The target was the coenzyme Q-binding protein COQ10 START domain-containing protein from Nostocales.

Target sequence: MIKKEGFESYCQANVIIERPTDVVYQAMVDMENWPKLLPHIKAVNVLYNDGRYQEFTMTVDSETEAGDLTVRSVRLCDRLNLQIDLFQADPPPFLKHHAGGWKFFPLNETKCEVALFHTWNLNHNLAEHIFQKGEKSYQEVFSGLMEKHVKDVMENWKQVLEIKP

Starting binder: MFSFGDPETPAQETLYQLFKQYVEGDLSLEEFLRLAEEQRPELEEAYSPEETEQILEDLEHMARRVKRR

Backbone model:
């Protein structure tokens, strides 16, 4: 089957953060602090949080002519297995489905490797309208943007967390 | 355990596809939960009964939240 609706696009970026795993994990769980730490995140509004299950909205500066985007995420925070998984219940309009997550791999007492992954299906008519601008397909354009975003997010987190307060 | 990004077993892949069908409106919550429960025997081949119960409980919590707008 050619590009079936059931197949996901996927990207992942890994980074080594020179901080203990528990510190890094907790920073990803504490979404209320993100606007203070990451300038492109304008707001987080918590709808539910019991430590394992979270629901919140996040408003980001898309850094494009699209302006601000507000998304609603539902997360599963599995501290025992060092994973955080999410599903965007209200994703950007050009995505039909958007999920992702974090995996944390202790390297030693002061270092951890962190992976951020995203998987998505495009809302093809709208994504084509927004992203089809040149010879690259809109699918390639958006995948490139997402890959850059994931890498930039991971580098930003590395920089923020390695500054020890 | 359960992950949206990289299912490690056929049962987990099935659960993810069921979750997407539920989000799209092809399944009611009741139908999703019933079909997810049908995956328990295969899940228990790879996971303990306690881990399997946690997987199914986690999915129920996620499902109830994702469409409660």
């Amino acid at each position: 089957m050619i590009k079936k609706e059931g197949f996901e696009s996927y990207c992942q970026a890994n980074v080594i953060i020179e901080r203990p795993t528990d510190v890094v994990y907790q920073a990803m769980v504490d979404m209320e602090n993100w606007p203070k730490l990451l300038p492109h995140i304008k707001a987080v509004n918590v709808l539910y949080n019991d430590g394992r299950y979270q629901e919140f909205t996040m408003t980001v500066d898309s850094e494009t002519e699209a302006g601000d985007l507000t998304v609603r995420s539902v997360r599963l925070c599995d501290r025992l297995n060092l994973q955080i998984d999410l599903f965007q219940a209200d994703p950007p309009p050009f995505l039909k489905h958007h999920a992702g997550g974090w995996k944390f791999f202790p390297l030693n007492e002061t270092k951890c490797e962190v992976a951020l992954f995203h998987t998505w299906n495009l809302n093809h008519n709208l994504a084509e309208h927004i992203f089809q601008k040149g010879e690259k397909s809109y699918q390639e354009v958006f995948s490139g943007l997402m890959e850059k975003h994931v890498k930039d997010v991971m580098e930003n987190w590395k920089q923020v967390l390695e500054i020890k307060p | 355990m359960f992950s949206f990004g990289d299912p490690e077993t056929p049962a987990q892949e099935t659960l993810y596809q069921l979750f997407k069908q539920y989000v799209e409106g092809d399944l009611s919550l009741e139908e999703f939960l019933r079909l997810a429960e049908e995956q328990r025997p295969e899940l228990e081949e790879a996971y303990s009964p306690e881990e399997t119960e946690q997987i199914l409980e986690d999915l129920e919590h996620m499902a109830r939240r994702v469409k409660r707008r």

All structures and binding effects described here were predicted by computation, and none was measured.

## Round 1: Phe4 and Glu57

The starting binder, the first template, received two substitutions: phenylalanine 4 to asparagine and glutamate 57 to tyrosine. Phe4, in the N-terminal loop, lay against target Asp85, Leu86, Phe87 and Ala99, with a backbone hydrogen bond to Asp85. Glu57, in helix 3, grazed target Tyr53.

The variant scored far below the template. It could not be placed reliably on the target, possibly because a small amide cannot cover a hydrophobic patch as a phenyl ring does.

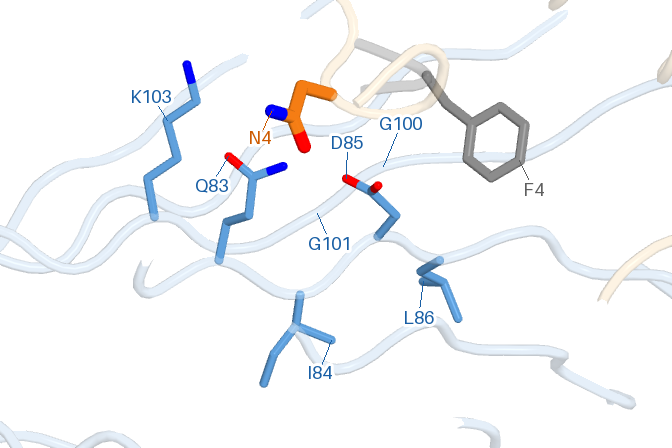
Phenylalanine 4 to asparagine, with the old side chain gray, the new one orange, and target residues including Asp85 and Leu86 blue. Only one of the repeated predictions is pictured each time, with dashes for its possible hydrogen bonds; the text follows the consensus of the predictions, so the two can differ.

## Round 2: His61 and Met62

In helix 3, the substitutions were histidine 61 to methionine and methionine 62 to valine. His61 had touched target Tyr53, while Met62 spanned the target's strand residues Val74, Arg75 and Leu76.

Predicted binding was greatly reduced. Met61 still met Tyr53, and Val62 touched Tyr53, Val74 and Leu76 but missed Arg75. Short, branched valine may have fitted the strand less well, though either substitution could have been responsible.

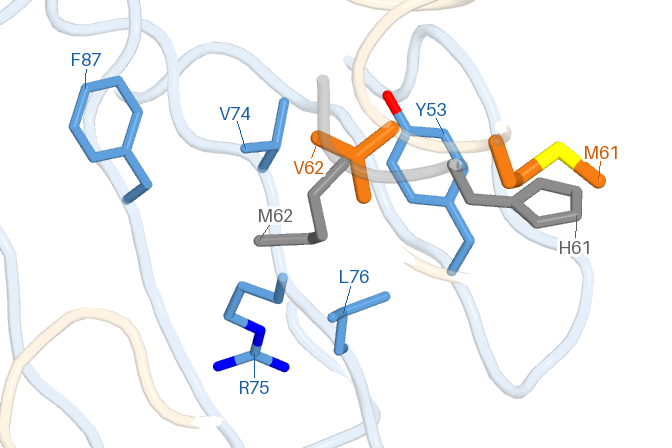
Histidine 61 to methionine and methionine 62 to valine, with target Tyr53, Val74, Arg75 and Leu76.

## Round 3: Asp6 and Ser28

Two loop positions changed, aspartate 6 to asparagine and serine 28 to threonine. Asp6 had only brushed target Lys103, and Ser28 had no lasting partner.

Predicted binding improved, and this design became the template. Asn6 settled against target Phe117, binder Glu8 gained a salt bridge to Lys103, and binder Tyr16 reached target Ala99. Thr28 remained unengaged, so position 6 seemed the likelier cause: removing its charge may have eased the approach to a nonpolar ring.

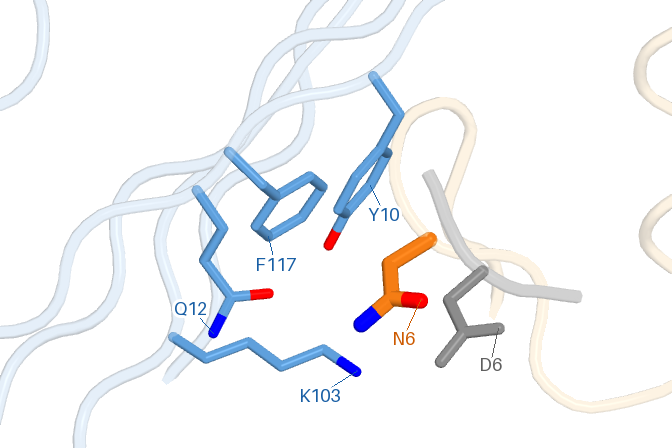
Aspartate 6 to asparagine, with target Lys103 and Phe117.

## Round 4: Glu8, Tyr16, Phe19 and Glu57

This round combined glutamate 8 to isoleucine, tyrosine 16 to glutamate, phenylalanine 19 to histidine and glutamate 57 to arginine. Binder Glu8 had paired with Lys103, and Glu57 had skimmed Tyr53. In helix 1, both aromatics had rested on target Phe87, with Tyr16 also covering Ala99 and Thr119.

The result scored far below the template, and no dependable complex emerged. Losing hydrophobic cover and a salt bridge together was a plausible cause.

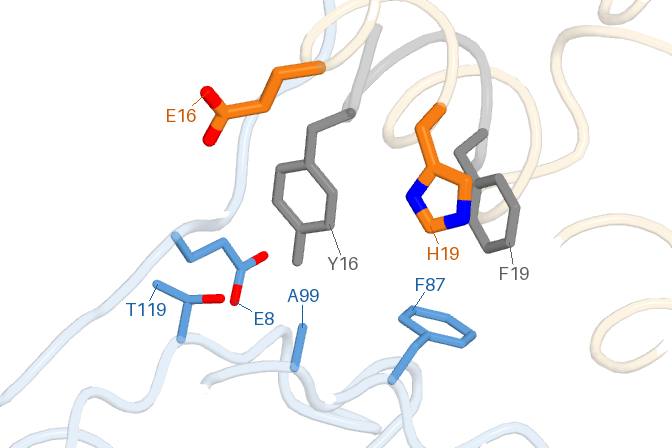
Tyrosine 16 to glutamate and phenylalanine 19 to histidine, with target Phe87, Ala99 and Thr119.

## Round 5: Phe19 and Gln54

Next came phenylalanine 19 to isoleucine and, in helix 3, glutamine 54 to glutamate. The old residues had contacted target Phe87 and Arg52, respectively.

Predicted binding was sharply reduced. Glutamate could in principle pair with Arg52, but the binder's placement was too uncertain to read contacts. Isoleucine may have been a poor replacement for ring-to-ring packing.

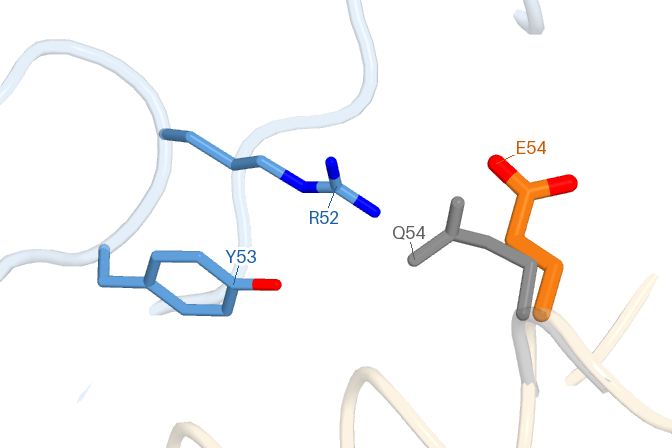
Glutamine 54 to glutamate, with target Arg52 and Tyr53.

## Round 6: Phe4 and Gly5

The loop substitutions were phenylalanine 4 to lysine and glycine 5 to methionine. Phe4 had engaged target Asp85 and Phe87, while Gly5 lightly touched a patch including Gly100, Phe117 and Thr119.

This pair scored far below the template. The binder shifted, bringing Lys4 to target Thr119 and Met5 to Gln12, Lys103 and Ala115, and binder Glu8 and Lys20 lost their salt bridges. Charge at position 4 or bulk at position 5 probably displaced the loop.

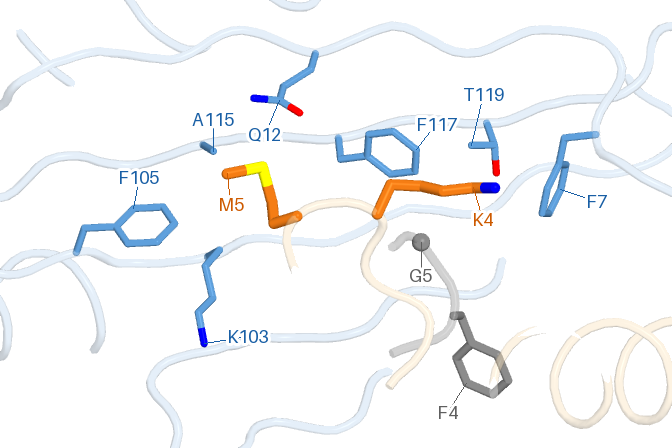
Phenylalanine 4 to lysine and glycine 5 to methionine near target Gln12, Lys103 and Thr119, with the old binder overlaid on the new placement.

## Round 7: Glu24 and Asp58

Two acids were replaced, glutamate 24 to aspartate in helix 1 and aspartate 58 to lysine in helix 3. Glu24 had hydrogen-bonded to target His97. Asp58 had formed a salt bridge with target Arg52, hydrogen-bonded to Tyr53 and touched Leu76.

A large reduction in predicted binding followed. Asp24 lost His97, presumably for lack of reach. Lys58 exchanged the old contacts for a salt bridge to target Asp78, which apparently did not compensate.

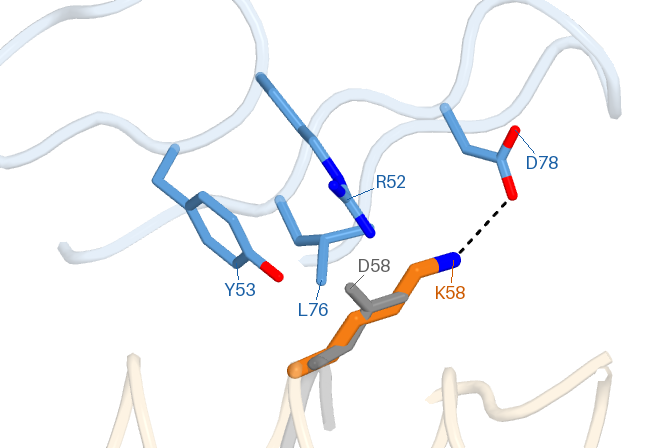
Aspartate 58 to lysine, with target Arg52, Tyr53, Leu76 and Asp78.

## Round 8: Phe2, Phe19, Glu24 and Arg68

The substitutions were phenylalanine 2 to leucine, phenylalanine 19 to leucine, glutamate 24 to lysine and arginine 68 to methionine. Their respective target partners had been Gln83 (through a backbone hydrogen bond), Phe87, His97 and Glu55 (through a salt bridge from the C-terminal loop).

The design scored far below the template. It docked differently, with Leu2 at target Tyr48, Leu19 at Tyr53, Lys24 at Leu76 and Met68 at Phe87. So broad a rearrangement obscured any individual effect.

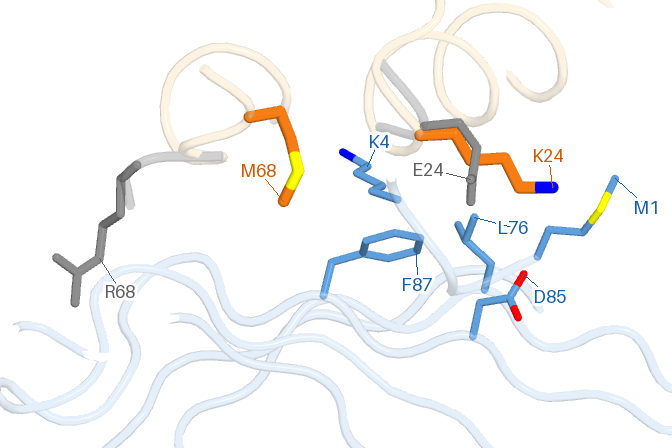
Glutamate 24 to lysine and arginine 68 to methionine near target Leu76 and Phe87, with the old binder overlaid on the new placement.

## Round 9: Phe2 and Ser3

This round changed phenylalanine 2 to histidine and serine 3 to histidine. Phe2 had made its backbone hydrogen bond to target Gln83, and Ser3 had hydrogen-bonded to Asp85.

Predicted binding was reduced. His3 bonded to both target residues, but His2 hardly reached either. Binder Glu8 and Lys20 lost their salt bridges and Glu24 its hydrogen bond, which may have outweighed new bonds from binder Tyr16 and Gln17.

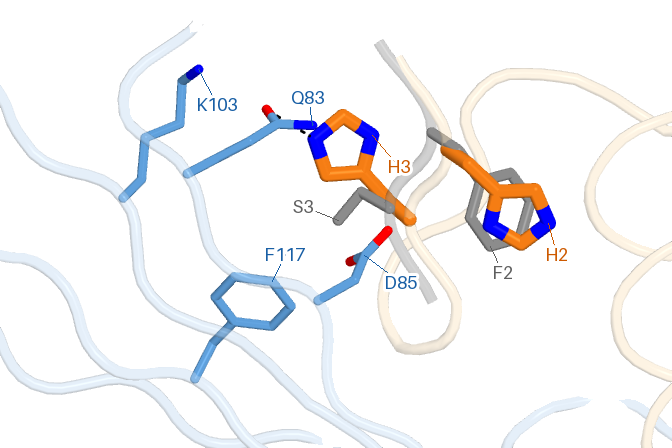
Phenylalanine 2 and serine 3 to histidine, with target Gln83 and Asp85.

## Round 10: Tyr16 and Glu24

Helix 1 took tyrosine 16 to tryptophan and glutamate 24 to histidine. Tyr16 had sat among target Phe87, Ala99 and Thr119, and Glu24 against His97.

The variant scored far below the template. In a shifted complex, Trp16 met target Phe7 instead, and His24 only grazed His97 and its neighbours. The larger ring perhaps did not fit tyrosine's site, although the lost hydrogen bond could also have mattered.

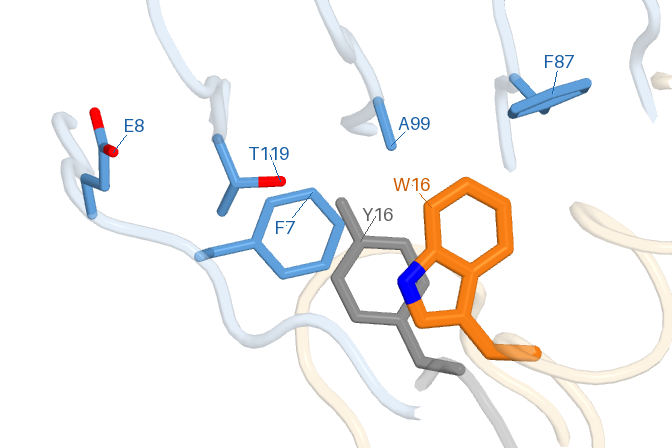
Tyrosine 16 to tryptophan, with target Phe7, Phe87, Ala99 and Thr119.

## Round 11: Phe4 and Glu24

Phenylalanine 4 to tyrosine was paired with glutamate 24 to arginine. Phe4 had contacted target Asp85 and Phe87, and Glu24 had bonded to His97.

Predicted binding was strongly reduced. The binder slid, leaving Tyr4 on target Ala99, Arg24 scarcely in contact and Tyr16 off Phe87. The added hydroxyl may have been awkward to bury, and arginine cannot accept hydrogen bonds as glutamate does.

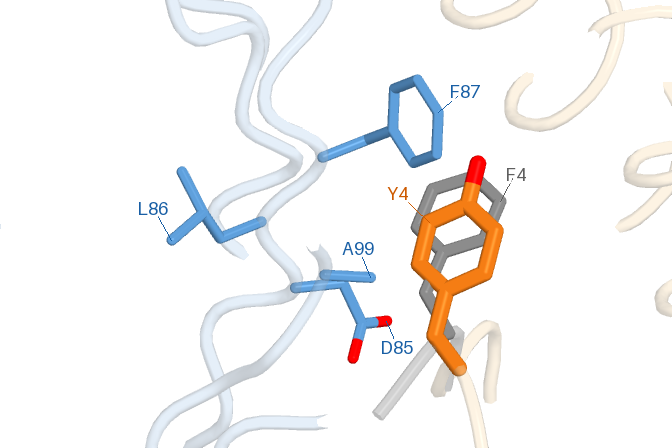
Phenylalanine 4 to tyrosine, with target Asp85, Leu86, Phe87 and Ala99.

## Round 12: Phe4, Gln54, Arg65 and Arg68

This round made phenylalanine 4 to histidine, glutamine 54 to tyrosine, arginine 65 to leucine and arginine 68 to leucine. Phe4 had touched target Asp85 and Phe87, and Gln54 had touched Arg52. Both binder arginines had paired with target Glu55, with Arg65 also lying along Tyr48 and Val74.

It scored far below the template. The binder adopted another orientation, with His4 and Tyr54 unengaged, Leu65 on target Phe87 and His97, and Leu68 on Phe7. Replacing charge pairs with leucines may have favored a competing hydrophobic site.

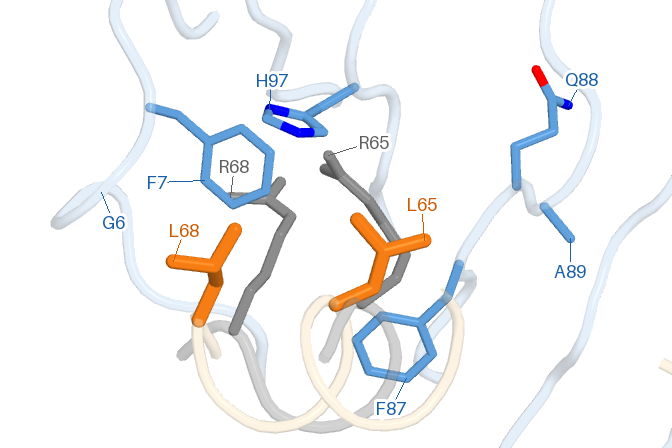
Arginines 65 and 68 to leucine near target Phe7, Phe87 and His97, with the old binder overlaid on the new placement.

## Round 13: Met1, Phe2, Ser3 and Gly5

The N-terminal loop received methionine 1 to glycine, phenylalanine 2 to leucine, serine 3 to asparagine and glycine 5 to alanine. The first three had contacted target Asn81, Gln83 and Asp85, respectively, while Gly5 made only glancing contacts.

This design scored above the template and replaced it. Gly1 made a backbone hydrogen bond to target Asp78, and Leu2 and Asn3 made others to Asp85, which Phe4 released. Leu2 also touched target Leu76, Asn3 bonded to Gln83, and Ala5 nestled against Gly100, Phe117, His118 and Thr119. Better backbone pairing and a well-fitting methyl group probably helped, but no substitution was tested alone.

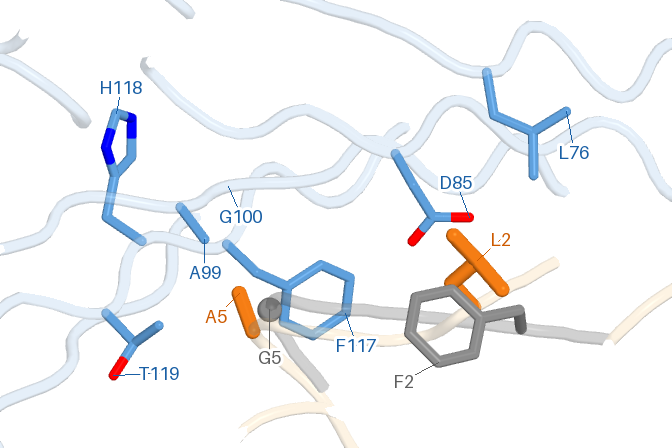
Glycine 5 to alanine and phenylalanine 2 to leucine, with target Leu76, Asp85, Gly100 and Phe117.

## Round 14: Ala5 and Phe19

The substitutions were alanine 5 to tryptophan and phenylalanine 19 to methionine. Ala5 had occupied the site beside target Gly100 and Phe117, and Phe19 had leaned on Phe87.

Predicted binding was reduced. Trp5 reached target Phe7, Phe87, Ala99 and Phe117 and hydrogen-bonded to the Leu86 backbone, but Met19 found no steady partner. That loss, or the rearranged hydrogen bonds of Leu2 and Asn3, may have cost more than tryptophan gained.

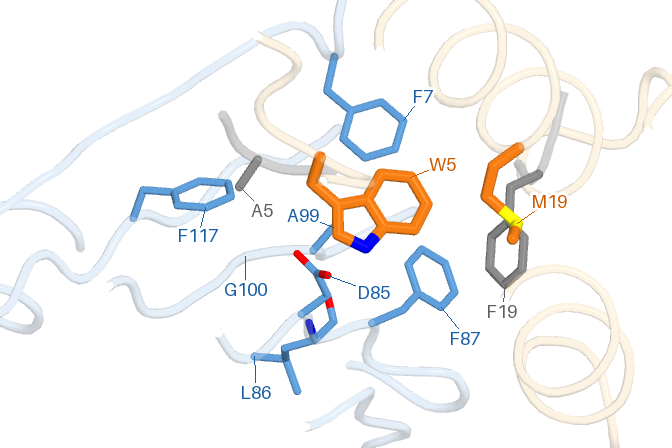
Alanine 5 to tryptophan and phenylalanine 19 to methionine, with target Leu86, Phe87 and Phe117.

## Round 15: Tyr16, Glu24, Met62 and Arg68

This round combined tyrosine 16 to serine, glutamate 24 to proline, methionine 62 to glutamine and arginine 68 to glutamate. The first three had covered the target's Phe87 patch, His97 and the Val74 strand. Arg68 by now only brushed Glu55.

The variant scored far below the template. The binder shifted, Ser16 grazed target Phe7, Gln62 bonded to the Arg75 backbone, and Pro24 and Glu68 were unengaged. Lost hydrophobic packing was a likely cause, and proline may have strained helix 1.

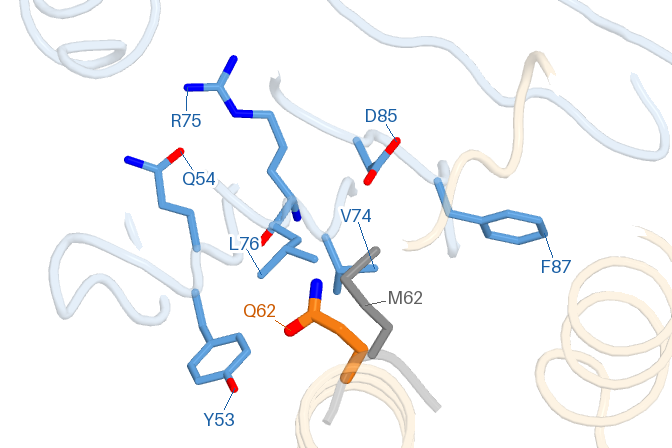
Methionine 62 to glutamine, with target Val74, Arg75 and Leu76.

## Round 16: Asn3, Ala5, Glu57 and Met62

The substitutions were asparagine 3 to phenylalanine, alanine 5 to arginine, glutamate 57 to lysine and methionine 62 to glutamate. On the target, Asn3 had held Gln83 and Asp85, Ala5 the Phe117 site and Met62 the Val74 strand, while Glu57 skimmed Tyr53.

Predicted binding was greatly reduced. The binder docked differently, with Phe3 around target Asn14, Arg5 on Tyr10 and Gln12, and Lys57 free. Glu62 sat on target Ile16, close to the like-charged Glu155. The original site probably tolerated the added bulk and charge poorly.

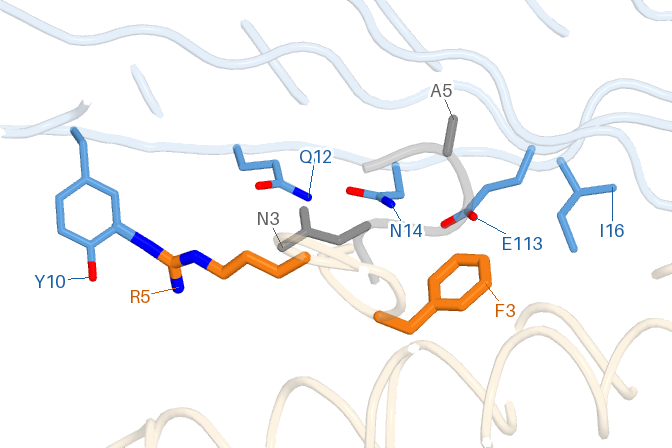
Alanine 5 to arginine and asparagine 3 to phenylalanine near target Tyr10, Gln12 and Asn14, with the old binder overlaid on the new placement.

## What the predictions favored

The best design came from round 13, retained the round 3 substitutions and scored far above the starting binder.

Final binder: GLNFANPETPAQETLYQLFKQYVEGDLTLEEFLRLAEEQRPELEEAYSPEETEQILEDLEHMARRVKRR

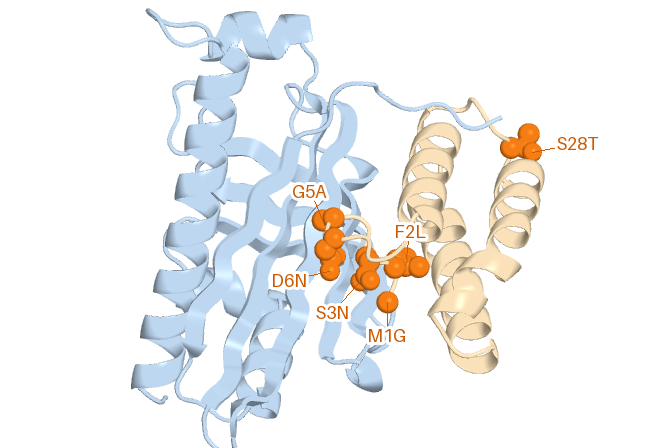
The final complex, with the target pale blue, the binder pale orange and side chains that differ from the start as orange spheres.

The predictions favored an N-terminal loop hydrogen-bonded to target Asp78, Gln83 and Asp85, here through Gly1, Leu2 and Asn3, followed by small Ala5 and neutral Asn6 against target Phe117. They also favored aromatic binder residues Phe4, Tyr16 and Phe19 around target Phe87, and long, nonpolar Met62 across target Val74 to Leu76.

Around that core, the preferred polar pairs were binder Glu8 with target Lys103, binder Lys20 with target Glu8, binder Glu24 with target His97, binder Asp58 with target Arg52, and binder Arg65 with target Glu55.

Because substitutions always came in groups, individual preferences remained inferences. With that caution, the predictions argued against replacing the three aromatics, even with other rings, enlarging position 5 beyond alanine, making position 62 short or polar, or breaking those polar pairs.